The target is cysteine-S-conjugate beta-lyase from Flaviflexus.

Target sequence: MFDNITPESLRATASVKWTTYPNTIGMFIAELDFGVPPVVTEALTKRATNGALGYLTGALADDLRDATAELVERDYGWSIKPESVYLFPDVLATMRETLRHLATEGPVVVPTPAYMPFLGLPGEEGRELIEVPSTIVNGRWELDYEGIDSALSGGGLFVLCNPWNPVGRVLDRDELEKICEIVDMNNAYVFSDEIHAPHVFDGTHIPYATISTTAANHTVTATSTSKGWNTPGLKNAQLIVGEPFQEIIKAPAGLIERQISTVGVECAIAVYRDDSEWTKNVRDQLDQNRKTVTERINNIPGLSTIQSEGTYIAWIDASGIADKVDSPAQFFREHGVALTPGESCGKGYEDYLRLVYGTTTPILNEALDLMAQAVAGLNR

Starting binder: RPVSLRDRIDDVDSMSEAELDELLEDNVQLYGEGFRPIFLSEAGDDTSPEAKRRAFRVFYIYMTYQ

Co-folded model of the target and the binder:
Amino acid sequence: MFDNITPESLRATASVKWTTYPNTIGMFIAELDFGVPPVVTEALTKRATNGALGYLTGALADDLRDATAELVERDYGWSIKPESVYLFPDVLATMRETLRHLATEGPVVVPTPAYMPFLGLPGEEGRELIEVPSTIVNGRWELDYEGIDSALSGGGLFVLCNPWNPVGRVLDRDELEKICEIVDMNNAYVFSDEIHAPHVFDGTHIPYATISTTAANHTVTATSTSKGWNTPGLKNAQLIVGEPFQEIIKAPAGLIERQISTVGVECAIAVYRDDSEWTKNVRDQLDQNRKTVTERINNIPGLSTIQSEGTYIAWIDASGIADKVDSPAQFFREHGVALTPGESCGKGYEDYLRLVYGTTTPILNEALDLMAQAVAGLNR
Amino acid sequence: RPVSLRDRIDDVDSMSEAELDELLEDNVQLYGEGFRPIFLSEAGDDTSPEAKRRAFRVFYIYMTYQ
């Protein structure tokens, strides 16, 4: 169904994913190799053809707030007022403004392994970072709730990434309720990054803010079309802000809204209202890919992974080859596959890899074949 | 206060080797000691300023585009 997509055609798009390591299959950035929904192409072409590239209007910005509210109601049963939605260029900007204006005191507590920018931003903003390493319990990555409780003992901000980049967990209601109890008892706040919510294969995505009034009142929720619909270059994200933060966020968010593009807003509206076969076809391909990656990686000696419940990311334990290579990520890159080094996702993950499988079956199988061949070479 | 690569990426091409080394130490402080091996892996055995600049461009990708 994506038969015309090749490494050659992807490199010709000049994307960061395919040009950073030009002699590899790029699997180290969460981008999809399937282009974008046709509604994005149509919206861009119409604006370009009409010469309609002027400043963002209040009416168009409000339409994106409406579309965001429609999306979360339709997909997650979450009823919000459109006025609670604030427009940002990306999720990292939403976290920065949360630190600056909403949760201004105490440490930033990040469970690991994590999305690397969440590990750097606290220090950039002059805040203490506390990493809380996670563990495998009964074959699943699980948060260390006792460690999180200890880290939040002075208040602060808990950074929740659910669906969980990079381990691929989709947290259930009981897990979210444990987080809520801990955060509430410590008078802390939650930044909930839910950008991967469009891609859940096992379980159901539950927006953290929906589990109770208590959760809603200490939480801001970030999302975007970037990962679900492959539009990160359009620089468009949304922050859904709990009632206590509404007055505080208005002025800083208003300044940021002036920095986003009309076409990014137009495309996000189109995507959130899209009901095309593109989205279904991509989800079906990603569901197949996660099963293929799980089976193939677990059959490479020295590598293992736990199947992702959501995202299009696999978290790979490479400790079984770590004594034979200087860096697992460098090793696979030298053999034609660019993966994210695990230490970028937190302290203690040097023997792990993050693999992004947002690609076609032929490209995925080529990458997995190269990885298997590389490891086989170590065992000769 | 350590200086983020995010604030200096546009200057990397004009930095001296000493400035590049200081920038690395600042960003190891911000992101943790685990990031030093990543940077050195991208520079490889080549300790030239250009190899370090290339490593910073890749490190910027990791800190920005994931």

All structures and effects on binding described here are computed predictions, not measurements.

Q: The starting binder is the first template, the design a mutant must beat. Its Pro37, in helix 3, only grazes target Glu343. What does Pro37→Arg do?

A: The modelled interface improves, and this mutant becomes the template. Arg37 forms a salt bridge with target Glu343, lies against it and Glu350, and hydrogen-bonds to the Asp326 backbone. A positive charge probably suits this acidic patch, even though binder Phe35 loses contact with target Met116.

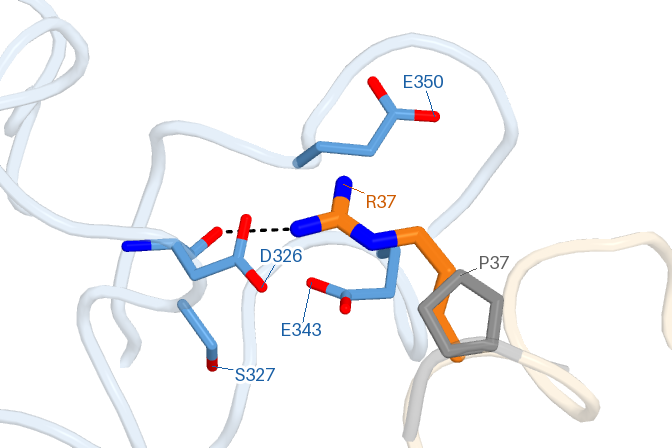
Pro37→Arg, with the old side chain gray, the new one orange, and target Asp326, Glu343 and Glu350 blue. The close-ups each come from a single predicted structure, whose polar contacts are dashed; the text goes by what most predictions agree on, which may be fewer bonds.

Q: Binder Ile38, in helix 3, rests against target Pro341, Glu343 and Ser344. How does Ile38→Tyr fare?

A: It scores below the template and is dropped. Tyr38 keeps Pro341 and hydrogen-bonds to target Tyr21, but gives up Glu343 and Ser344. The new bond apparently cannot replace the fit of the branched side chain.

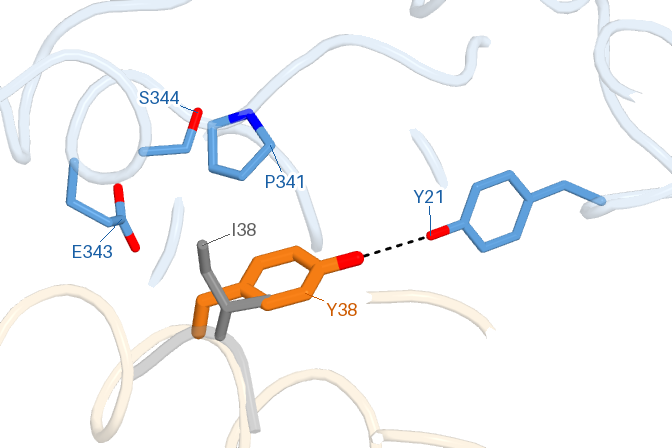
Ile38→Tyr beside target Tyr21, Pro341, Glu343 and Ser344.

Q: Ser4, in the binder's opening loop, touches and hydrogen-bonds to target Glu124. What follows from Ser4→Asn?

A: The mutant is expected to be a weaker binder, so Ser4 stays. Asn4 still touches Glu124, but neither it nor binder Tyr31 hydrogen-bonds to that residue. The larger amide may disturb the arrangement around the carboxylate.

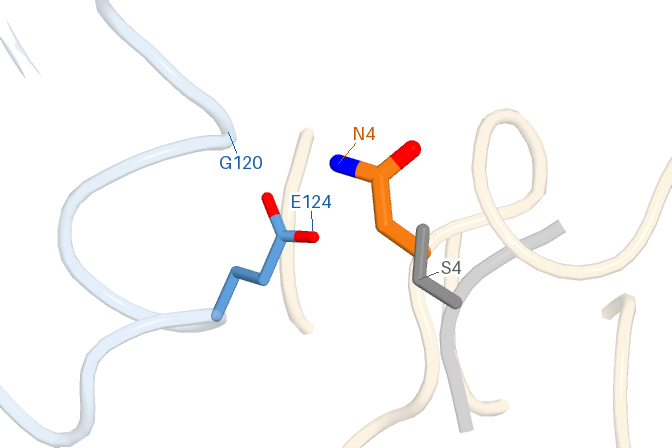
Ser4→Asn with target Gly120 and Glu124.

Q: What if Ser4→Ala removes the hydroxyl that bonds to target Glu124?

A: The modelled interface holds about level, and the template keeps serine. Ala4 touches Glu124 without a hydrogen bond, so that bond seems dispensable. This suggests that asparagine's cost comes from its bulk or from the lost Tyr31 bond.

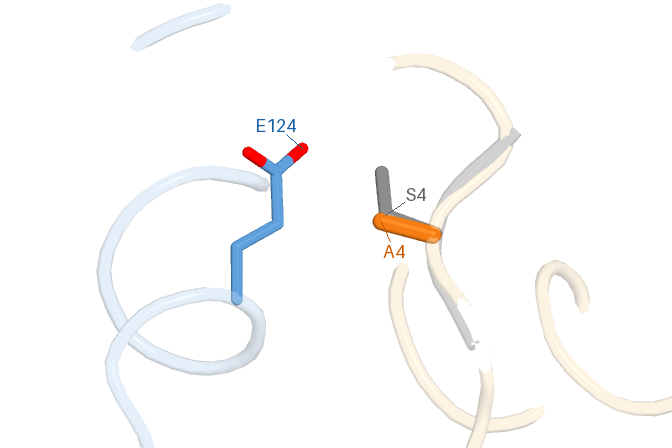
Ser4→Ala next to target Glu124.

Q: Binder Phe59, in helix 4, leans on target Met116. What is the effect of Phe59→Met?

A: This mutant scores above the template and replaces it. Met59 hardly reaches Met116, so the contacts do not explain the gain. A flexible side chain may simply be easier to accommodate here than a rigid ring.

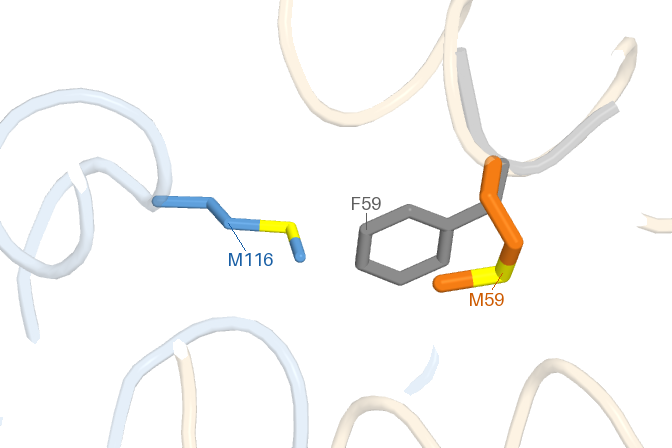
Phe59→Met near target Met116.

Q: Tyr65, in the binder's C-terminal loop, sits against target Val16. Does Tyr65→Met matter?

A: The prediction scarcely moves, and Tyr65 is retained. Met65 also meets Val16, which suggests that either side chain offers enough nonpolar surface.

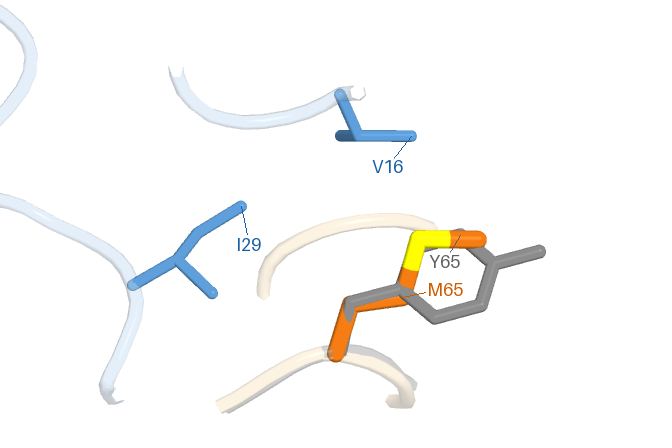
Tyr65→Met with target Val16 and Ile29.

Q: Binder Met63, in helix 4, just brushes target Met116, Pro117 and Glu124. What happens with Met63→Ile?

A: The mutant is expected to be a stronger binder and is carried forward. Ile63 settles against Met116, while binder Arg6 gains contact with target Leu92 and binder Gln66 regains its packing against target Arg354. The compact, branched side chain probably gives Met116 a firmer hydrophobic partner.

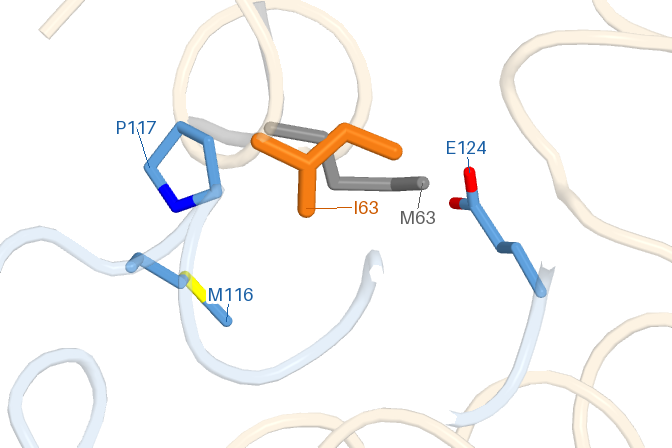
Met63→Ile among target Met116, Pro117 and Glu124.

Q: Binder Leu30, in helix 2, covers target Gly123 and Glu124. How does Leu30→Arg compare?

A: The modelled interface deteriorates sharply, and Leu30 stays. Arg30 keeps both contacts, adds target Gly120 and hydrogen-bonds to the Gly123 backbone. Elsewhere, binder Arg37 gains a bond to the backbone of target Glu350, and binder Tyr65 leaves target Val16. These contacts do not account for so large a drop. One possibility is that shielding a charge from water, where leucine used to sit, costs more than the new bonds return.

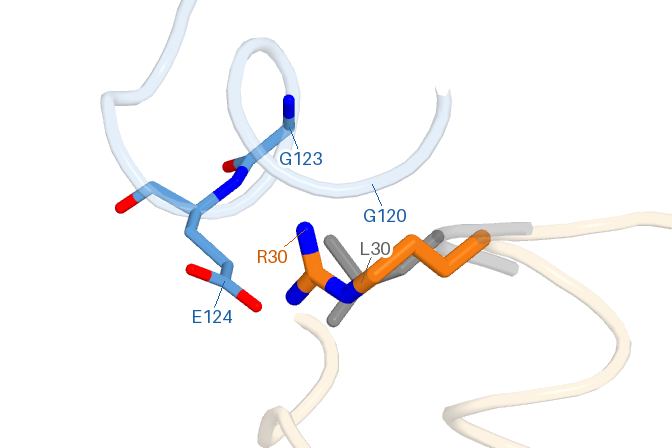
Leu30→Arg beside target Gly120, Gly123 and Glu124.

Q: Binder Ile63 now rests on target Met116. What does Ile63→Leu, a swap between isomers, bring?

A: It scores below the template, which keeps Ile63. Leu63 also contacts Met116, so the difference is not one of partners. Since isoleucine outranks both leucine and methionine, branching close to the backbone may be what fits.

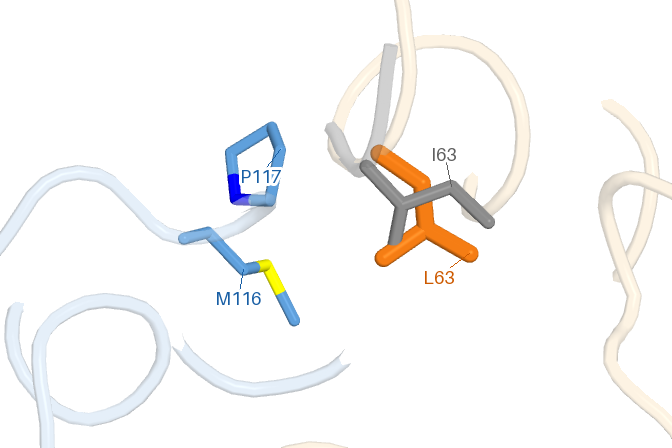
Ile63→Leu with target Met116 and Pro117.

Q: Arg1, at the binder's N-terminus, has no lasting contact with the target. What comes of Arg1→Lys?

A: Predicted binding is about the same, and the template stands. Lys1 is just as detached, as seems natural for a swap that preserves charge at a loose end. Binder Arg6 loses target Leu92 at no evident cost.

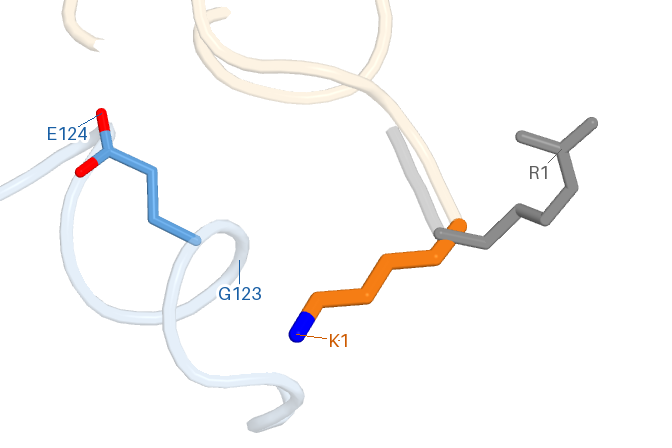
Arg1→Lys, shown with target Gly123 and Glu124.

Q: In the current template, Arg37 lies along target Glu343 and Glu350 and forms a salt bridge with the former. How does Arg37→Asn do?

A: It scores roughly level with the template, so Arg37 remains. Asn37 touches and hydrogen-bonds to Glu343, while binder Gln66 loses its packing against target Arg354. A positive charge therefore seems optional. The earlier gain may reflect a polar partner for Glu343, the removal of proline from a helix, or both.

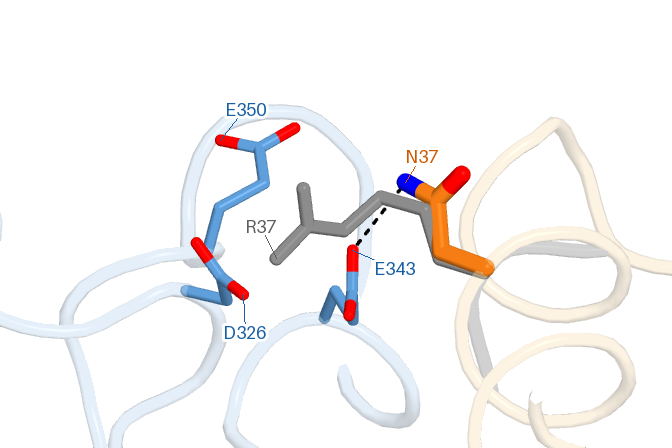
Arg37→Asn near target Asp326, Glu343 and Glu350.

Q: Binder Thr64, in helix 4, only skims target Tyr115 and Pro117. What does Thr64→Met change?

A: The modelled interface is neither better nor worse, and the mutation is not kept. Met64 finds no stable partner, and binder Arg6 slips off target Leu92. Position 64 probably contributes little to the interface.

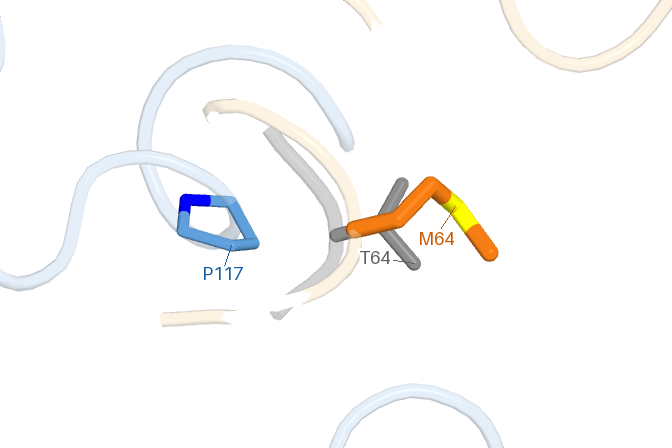
Thr64→Met, shown with target Pro117.

Q: Binder Glu42, in helix 3, touches and hydrogen-bonds to target Tyr21 and forms a salt bridge with target Arg333. What is the result of Glu42→Tyr?

A: The modelled interface deteriorates, so Glu42 stays. Tyr42 still lies against Tyr21, but the hydrogen bond and salt bridge vanish, as does the bond from binder Ser41 to target Gln330. The carboxylate likely anchors a polar network that a neutral ring cannot sustain.

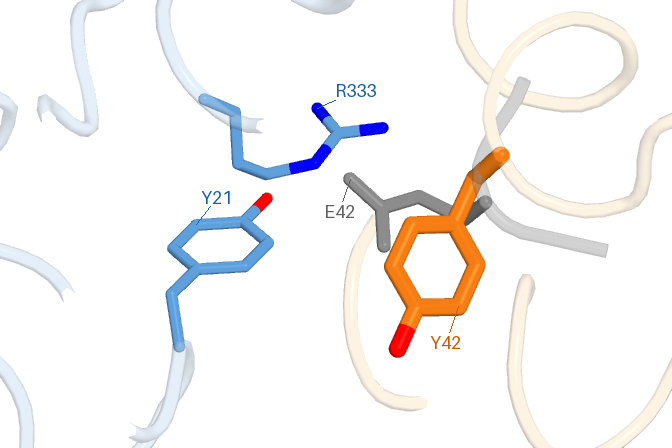
Glu42→Tyr beside target Tyr21 and Arg333.

Q: Binder Ile61, in helix 4, contacts target Val16 and Thr20. Where does Ile61→Val rank?

A: It comes out about even with the template, which keeps Ile61. Val61 holds Val16 and trades Thr20 for target Phe28, while binder Arg6 loses target Leu92. This patch appears to accept either branched hydrophobic residue.

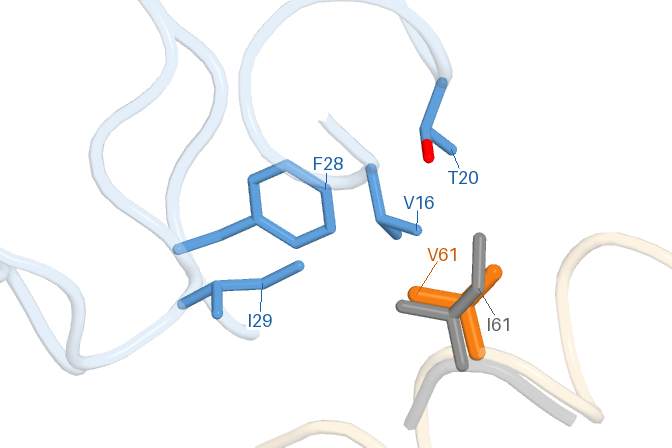
Ile61→Val among target Val16, Thr20, Phe28 and Ile29.

The best design is the template carrying Pro37→Arg + Phe59→Met + Met63→Ile. It scores far above the starting binder, and its interface is predicted with confidence.

Final binder: RPVSLRDRIDDVDSMSEAELDELLEDNVQLYGEGFRRIFLSEAGDDTSPEAKRRAFRVMYIYITYQ

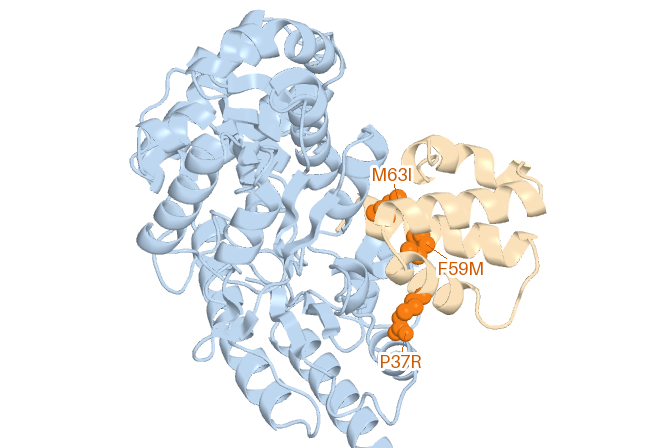
The final complex, with the target pale blue, the binder pale orange, and Arg37, Met59 and Ile63 as orange spheres.

The predictions favor a binder that combines well-fitted aliphatic side chains with a few polar anchors. On the nonpolar side, they prefer Leu30 against target Gly123 and Glu124, Ile38 against target Pro341, Glu343 and Ser344, and Ile63 against target Met116, with methionine over phenylalanine at binder position 59. On the polar side, they prefer Glu42 facing target Tyr21 and Arg333, and arginine or asparagine at position 37 facing target Glu343.

Binder Arg6 and Tyr31 also engage target Glu124, binder Tyr62 bonds to target Tyr21, and binder Gln66 bonds to target Lys227 and Arg354, though no mutant tests these four positions directly. Binder positions 1, 61, 64 and 65 tolerate the substitutions tried, and position 4 accepts a small serine or alanine. The predictions argue against tyrosine at 38 or 42, asparagine at 4, proline at 37, leucine or methionine at 63 and, most strongly, arginine at 30.